Client: The target is a bacterial SCP orthologue domain-containing protein, possibly just one domain of it. What is its binding site like?

Consultant: It combines arginine-rich helices with strands and loops that offer proline, valine and phenylalanine side chains. The structures we discuss are predictions, and each verdict on binding comes from scoring those models, with nothing measured.

Client: Here is the target sequence: MAARRRIDPAAGAQALRQWAQEQDDSQKTAEMKADGSMSPADRAARRRVTATAVRYTLEELAACAPGRSVEVRVPPFGVTQAVAGTVHRRGTPPSVVETDAPTWLALATGRLTWQDALDGGALQASGERCDLSAYLPVVRL

And here is the starting design, a 63-residue helical minibinder: DEEFEDRLYFLDELLEHYSPELRRKIREAVRRGDRRRLRELMRGMKRNEYRGLMRILVRFFLQ

This is the structural model for those sequences.
Amino acid sequence: MAARRRIDPAAGAQALRQWAQEQDDSQKTAEMKADGSMSPADRAARRRVTATAVRYTLEELAACAPGRSVEVRVPPFGVTQAVAGTVHRRGTPPSVVETDAPTWLALATGRLTWQDALDGGALQASGERCDLSAYLPVVRL
Amino acid sequence: DEEFEDRLYFLDELLEHYSPELRRKIREAVRRGDRRRLRELMRGMKRNEYRGLMRILVRFFLQ
């Protein structure tokens, strides 16, 4: 079956660009990361941007690498299965990769390599065939 | 609550391979915190499947 799309691609790409811009701004001005003054509405808006970007990029991965051999979890925002393979043919669970949204979005956009994320302990991986480096980045900004 | 709705979205994607009826019933039980109903809905699952799903439900939805 074709991968399901819940995120409008234009909206997803825009959310990802907004996330990337926010990351660039935060790196340039460390004072802007002092979020004690951030309004609840601003925090909610940033969360929605992050959620949309995660869901979109997971859908992009599933589209470009269709399959069910790896499950990528980015709690609490999204889950997808991707990558062709025969390792889990009899209904056993796929290999699982779990990471947080900042790490996933950095991987998805090429700001972080798979190996650096792995070396830095940012990935929780199970199973032998969890290496996604061939499919990353999924979106170049 | 936005955080809870994100967790429900996550749950829906995690349960994609179950019937629509079972997904809906699990979501309803999760919203109510109805642990007894969750055990009833999951009674027919194989042991490893039950343990895996219940662990996720506890982690994200139940205390």

Each mutant is compared with the parent, the best design so far. What does Arg59Lys do in the binder's fourth helix?

Consultant: The arginine forms a salt bridge with target Glu98. Predicted binding is essentially unchanged, and the parent stays. Lysine finds no lasting partner, which suggests that this bridge contributes little.

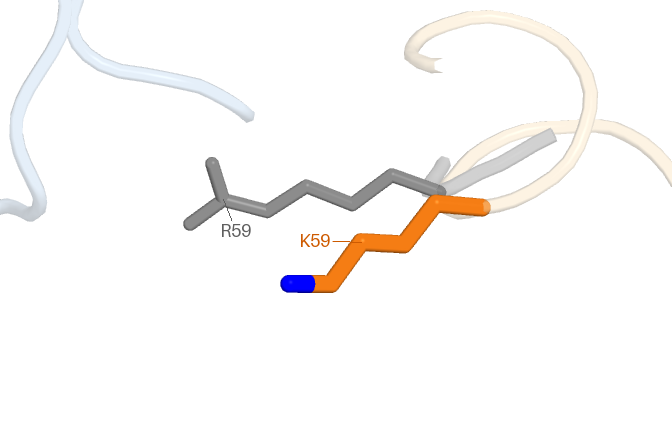
Arg59Lys, with no target residue near enough to draw; close-ups show old side chains in gray, new ones in orange and target residues in blue. Only one of the repeated predictions is pictured each time, with dashes for its possible hydrogen bonds; the text goes by what most predictions agree on, which may be fewer bonds.

Client: What about Glu3Leu, in the first helix?

Consultant: Glu3 rests against target Arg47. The calculation is about indifferent to the replacement, so it is not kept. Leucine only grazes Arg47, and this contact seems to matter little here.

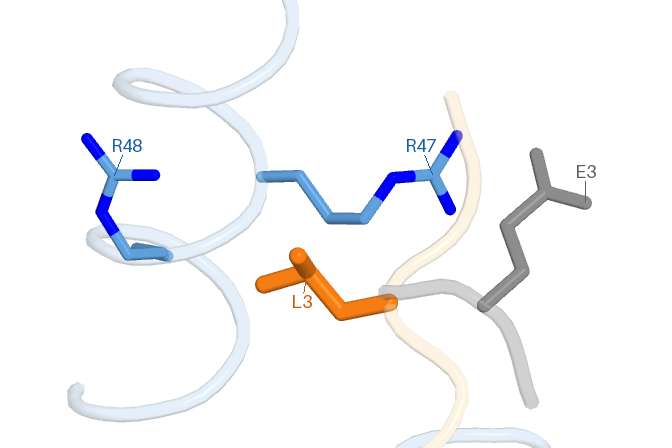
Glu3Leu beside target Arg47 and Arg48.

Client: And Arg59Glu + Phe60Tyr?

Consultant: Binder Arg59 pairs with target Glu98, while Phe60 lies against target Pro75. This mutant is predicted to bind about as well as the parent, which remains. The new glutamate has no regular partner, and tyrosine covers target Pro75 and Pro76. Again the bridge looks dispensable, and either ring seems to suit the prolines.

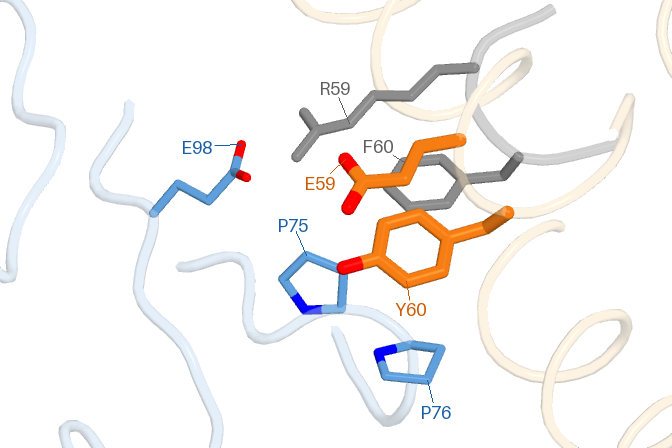
Arg59Glu + Phe60Tyr with target Pro75, Pro76 and Glu98.

Client: How does His17Phe + Leu53Met fare?

Consultant: His17, in the first helix, touches and hydrogen-bonds to target Arg68 and Gln81. Leu53, in the fourth, makes no consistent target contact. The pair is predicted to strengthen binding and becomes the parent. Phe17 lies across target Thr80 and Gln81, while Met53 stays out of contact. A larger nonpolar ring may cover that strand better, although the two effects cannot be separated.

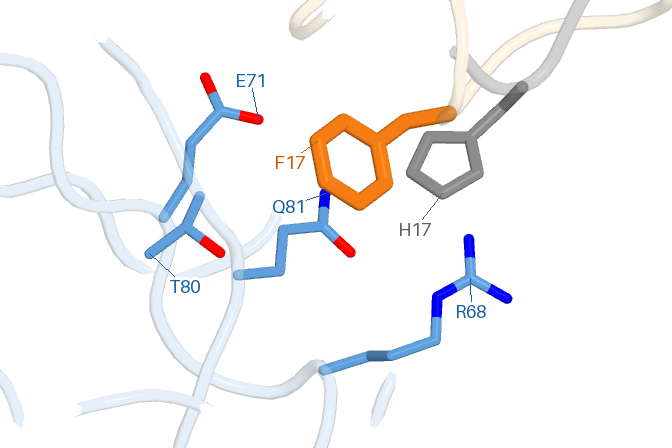
His17Phe with target Arg68, Glu71, Thr80 and Gln81.

Client: What happens with Phe10Trp + Glu16Met?

Consultant: Both are in the first helix. Phe10 nestles among target Arg73, Pro75, Pro76, Gly78 and Val79, whereas Glu16 has no regular partner. The calculation strongly disfavors this mutant, and it is dropped. No reliable binding arrangement emerges. Tryptophan may be too bulky for that spot, but methionine could share the blame.

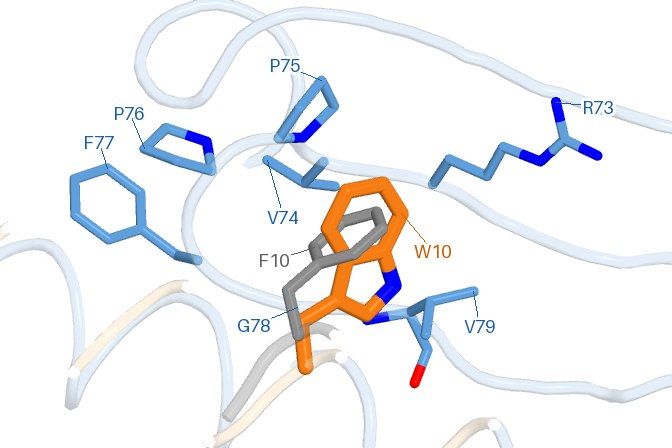
Phe10Trp with the target stretch from Arg73 to Val79.

Client: And Leu62Phe?

Consultant: Leu62 sits in the binder's tail, without a persistent target contact. The mutant is a far poorer predicted binder, so leucine stays. Phenylalanine does not engage the target either, leaving the loss unexplained by contacts.

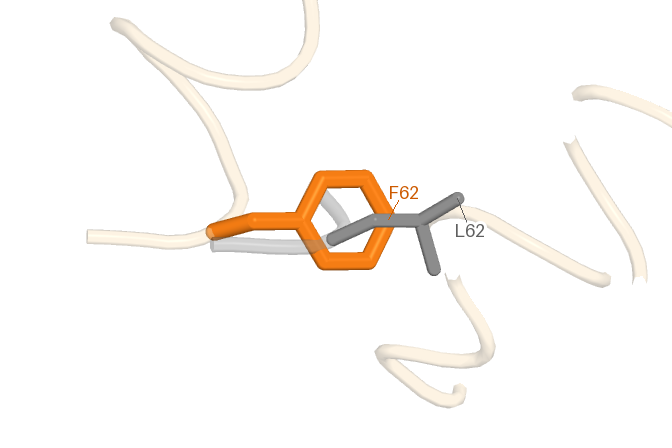
Leu62Phe, with no target residue near enough to draw.

Client: What does Phe17Gly + Met53Leu do?

Consultant: Phe17 covers target Thr80 and Gln81, and Met53 is off the interface. Together the replacements are predicted to weaken binding, so the parent holds. Neither new residue keeps a target contact. Glycine removes the ring and tends to loosen helices, making it the likelier cause, though position 53 also reverts.

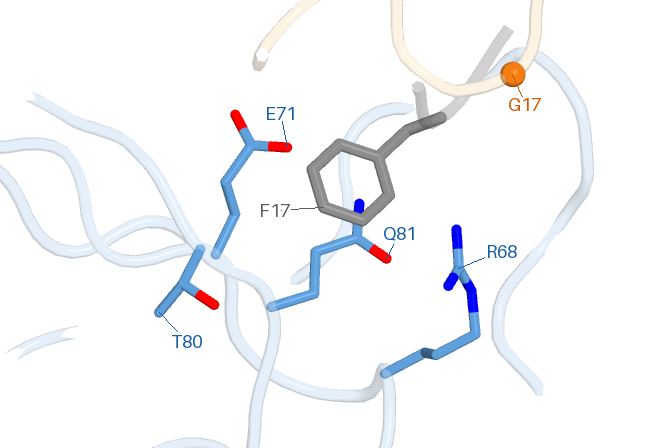
Phe17Gly with target Arg68, Glu71, Thr80 and Gln81.

Client: How about Asp12Gln + Glu49Val?

Consultant: Asp12, in the first helix, makes a salt bridge with target Arg6. Glu49, in the fourth, just brushes target Gly91. This mutant is predicted to bind worse and is set aside. Neither replacement holds a contact, and the binder shifts, with its Tyr18 now hydrogen-bonding to target Glu71. Losing the Arg6 bridge is a plausible cost, but valine may contribute.

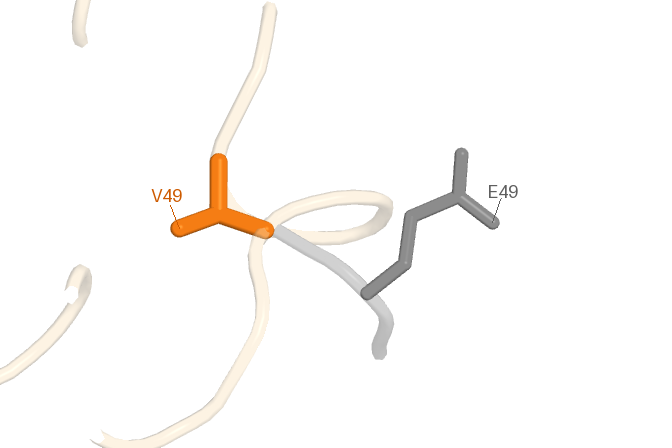
Glu49Val, with no target residue near enough to draw.

Client: And Phe61Leu, in the fourth helix?

Consultant: Phe61 has no regular contact with the target. Its replacement is predicted to destabilize the complex severely and is not kept. The binder's placement becomes uncertain. Interface contacts do not explain this; perhaps the ring supports the binder's own fold.

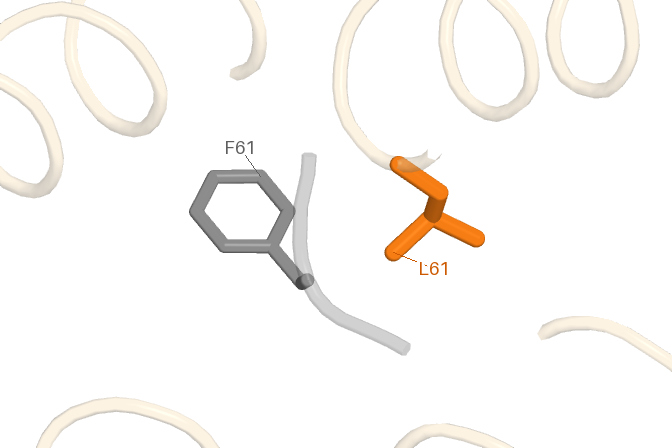
Phe61Leu overlaid on the parent's pose, with no target residue near enough to draw.

Client: What comes of Asp6Ala + Phe17Tyr?

Consultant: Asp6, in the first helix, bridges to target Arg47 and Arg55 and touches target Phe77. Phe17 rests on target Thr80 and Gln81. The combination is disfavored by the calculation, leaving the parent in place. Alanine touches target Pro76 and Phe77 but cannot form salt bridges. Tyrosine keeps the ring contacts and adds hydrogen bonds to target Arg4, Thr80 and the Gln81 backbone. The lost charge probably outweighs anything those bonds provide.

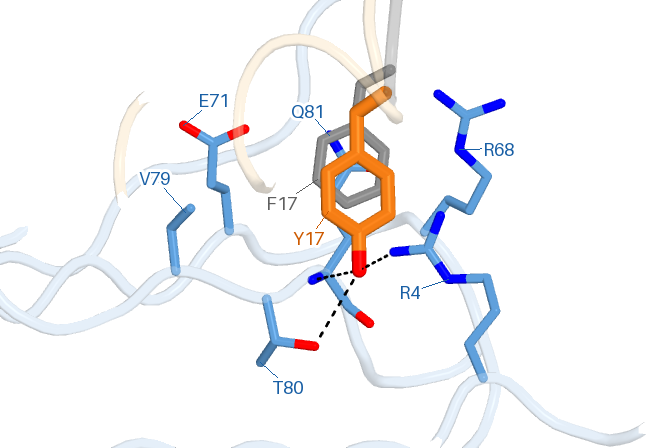
Phe17Tyr with target Arg4, Thr80, Gln81 and their neighbors.

Client: What about Leu14Phe + Arg55Glu?

Consultant: Leu14, in the first helix, touches target Val79. Binder Arg55, in the fourth, has no consistent partner in this parent, though it lies near target Arg73 in the starting design. The mutant is a better predicted binder and takes over as parent. Phe14 reaches target Glu71 as well as Val79, and Glu55 forms a salt bridge with Arg73. Broader packing and complementary charge could both help; neither is isolated.

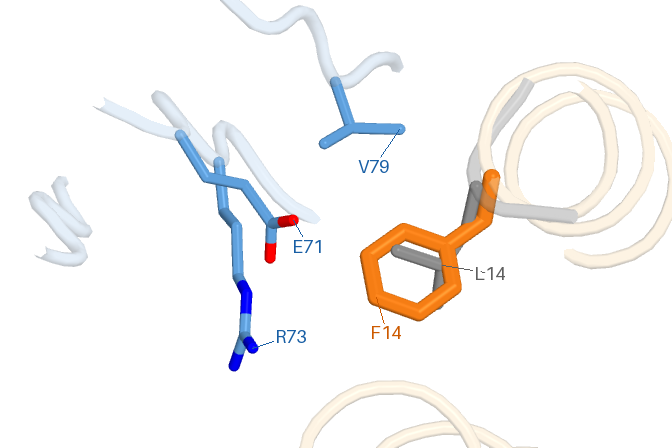
Leu14Phe with target Glu71, Arg73 and Val79.

Client: And Asp6Glu + Phe10His?

Consultant: Asp6 pairs with target Arg47 and Arg55 and touches target Pro76 and Phe77. Phe10 occupies its site around target Pro75 and Val79. These replacements are predicted to weaken binding greatly and are discarded. The model yields no dependable placement. Histidine may be too small and polar for that site, and the longer glutamate may fit the arginines poorly.

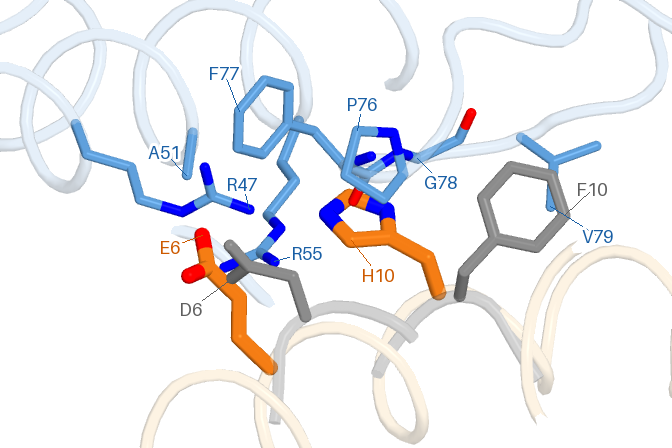
Asp6Glu + Phe10His overlaid on the parent's pose, with target Arg47, Arg55 and Pro76 through Val79.

Client: How does Glu55Asn + Ile56Thr turn out?

Consultant: Binder Glu55 bridges to target Arg73, which the neighboring Ile56 touches lightly. The mutant is predicted to bind much worse, so the parent stands. Asparagine only skims Arg73, threonine loses contact, and binder Phe10 also parts from that arginine. The missing charge may matter, as may putting two weak helix formers side by side.

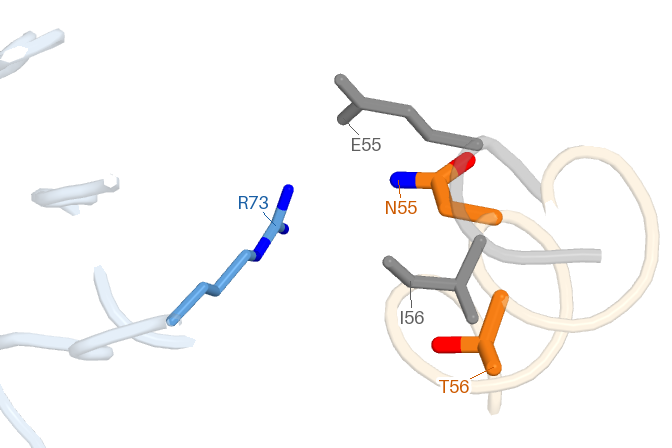
Glu55Asn + Ile56Thr beside target Arg73.

Client: What does Glu3Arg + Phe17His do?

Consultant: In this parent, Glu3 forms a salt bridge with target Arg47. Phe17 covers target Thr80 and Gln81, and there is a backbone hydrogen bond between it and target Arg68. The pair is predicted to destabilize the complex and is not adopted. Arg3 brings positive charge close to Arg47, while histidine touches only Arg68. Repulsion and reduced strand coverage are both plausible causes.

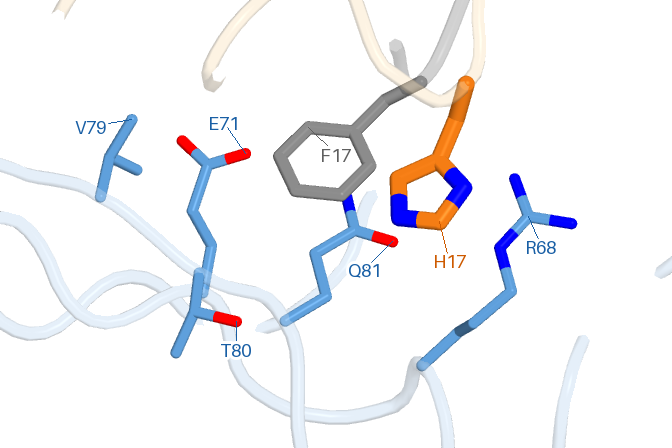
Phe17His with target Arg68, Thr80, Gln81 and their neighbors.

Client: And Phe10Tyr?

Consultant: Phe10 contacts target Arg73, Pro75, Pro76, Gly78 and Val79. The replacement is heavily disfavored by the calculation, so phenylalanine remains. Tyrosine keeps those contacts except Arg73. Since a hydroxyl is the only addition, the site appears to tolerate little extra size or polarity, consistent with the tryptophan and histidine mutants.

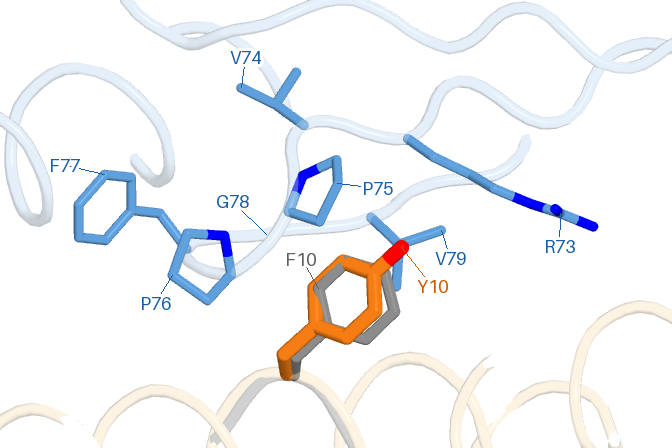
Phe10Tyr with the target stretch from Arg73 to Val79.

Client: What about Glu13Ala + Phe17Arg?

Consultant: Glu13, in the first helix, sits near the like-charged target Glu59. Phe17 has its contacts with target Arg68, Thr80 and Gln81. This is a poorer predicted binder, and the parent is retained. Alanine only grazes target Arg6 and Val79, and arginine makes glancing contact with target Glu71 and Gln81. Any relief from repulsion seems too small to offset the lost packing.

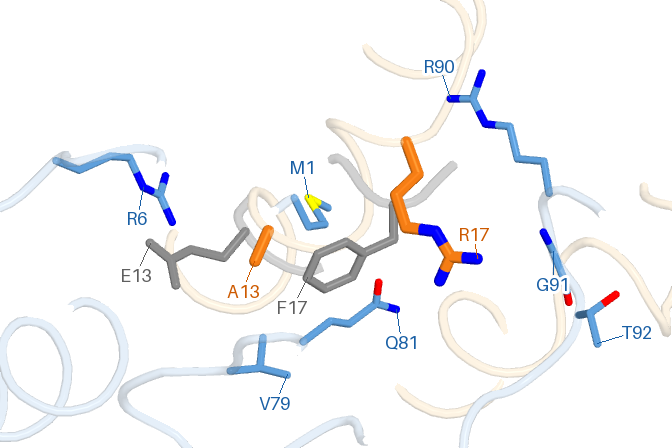
Glu13Ala + Phe17Arg with nearby target residues, including Arg6, Val79 and Gln81.

Client: How does Glu49Gln fare?

Consultant: Glu49 makes only slight contact with target Gly91. The replacement is predicted to stabilize the complex, and this mutant becomes the parent. Glutamine has no lasting target partner, so the contacts do not account for the gain. Nor is removing the charge a general recipe, since the mutant carrying valine here, with Asp12Gln, is predicted to bind worse.

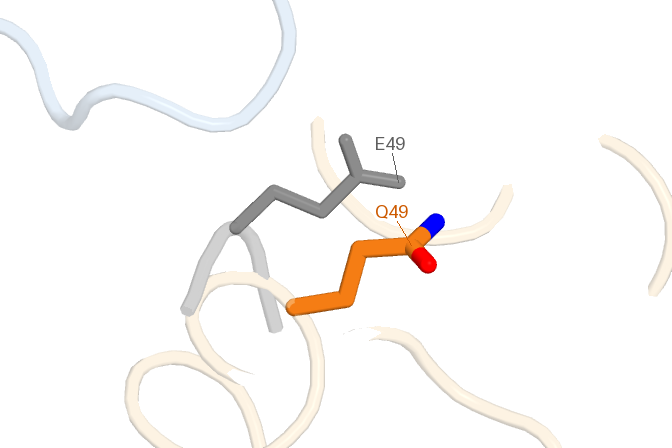
Glu49Gln, with no target residue near enough to draw.

Client: And Gly44Ala + Val58Ala?

Consultant: Gly44 is in a binder loop and Val58 in the fourth helix, neither in regular contact with the target. The mutant is predicted to weaken binding and is not carried forward. The alanines also stay out of contact, but hydrogen bonds from binder Glu13 to the target Val79 backbone and from binder Tyr18 to target Glu71 disappear. An indirect change in the binder's shape is possible.

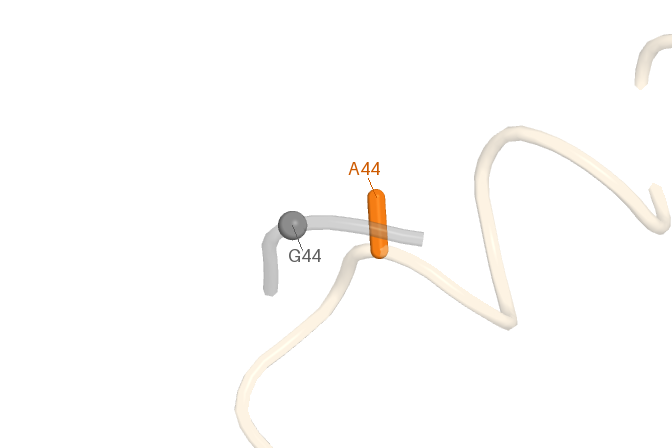
Gly44Ala, with no target residue near enough to draw.

Client: Which design is best overall?

Consultant: The one carrying Leu14Phe + His17Phe + Glu49Gln + Leu53Met + Arg55Glu. It is predicted to bind far better than the starting design, with a confidently modelled interface.

Its sequence is: DEEFEDRLYFLDEFLEFYSPELRRKIREAVRRGDRRRLRELMRGMKRNQYRGMMEILVRFFLQ

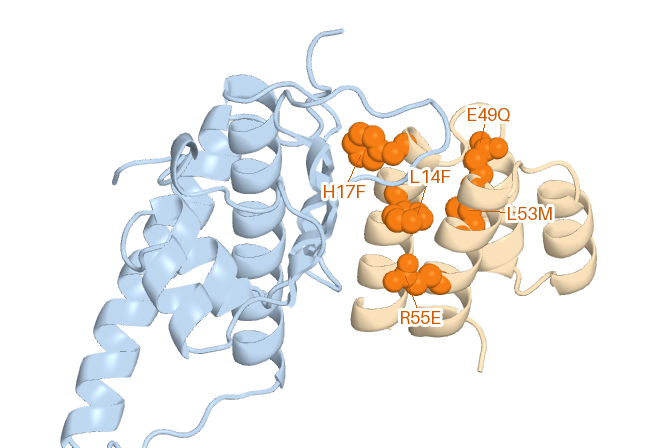
The whole final complex, with the target pale blue, the binder pale orange and side chains that differ from the start as orange spheres.

Client: What does this target want from a binder?

Consultant: The predictions favor a first helix that lays aromatic rings along the target's strands. The clearest preference is phenylalanine at position 10, against target Pro75, Pro76, Gly78 and Val79. Phe14 over target Val79 and Phe17 over target Thr80 and Gln81 extend that surface, although their support comes from paired replacements. Position 60 seems to accept either phenylalanine or tyrosine beside target Pro75.

Around the rings, the predictions favor acids facing the target's arginines: Asp6 toward Arg47, Arg48 and Arg55, Asp12 toward Arg6, and Glu55 toward Arg73. Binder Glu2 and Glu16 add further modelled bridges, while the one from binder Arg59 appears optional. Glutamine is preferred over glutamate at binder position 49, for unclear reasons.

The calculations argue against larger or more polar rings at position 10, giving up the ring at 17, stripping those key acids, or placing positive charge beside target Arg47. They also favor keeping binder Phe61 and Leu62, where replacements carry large predicted losses even though neither residue consistently touches the target.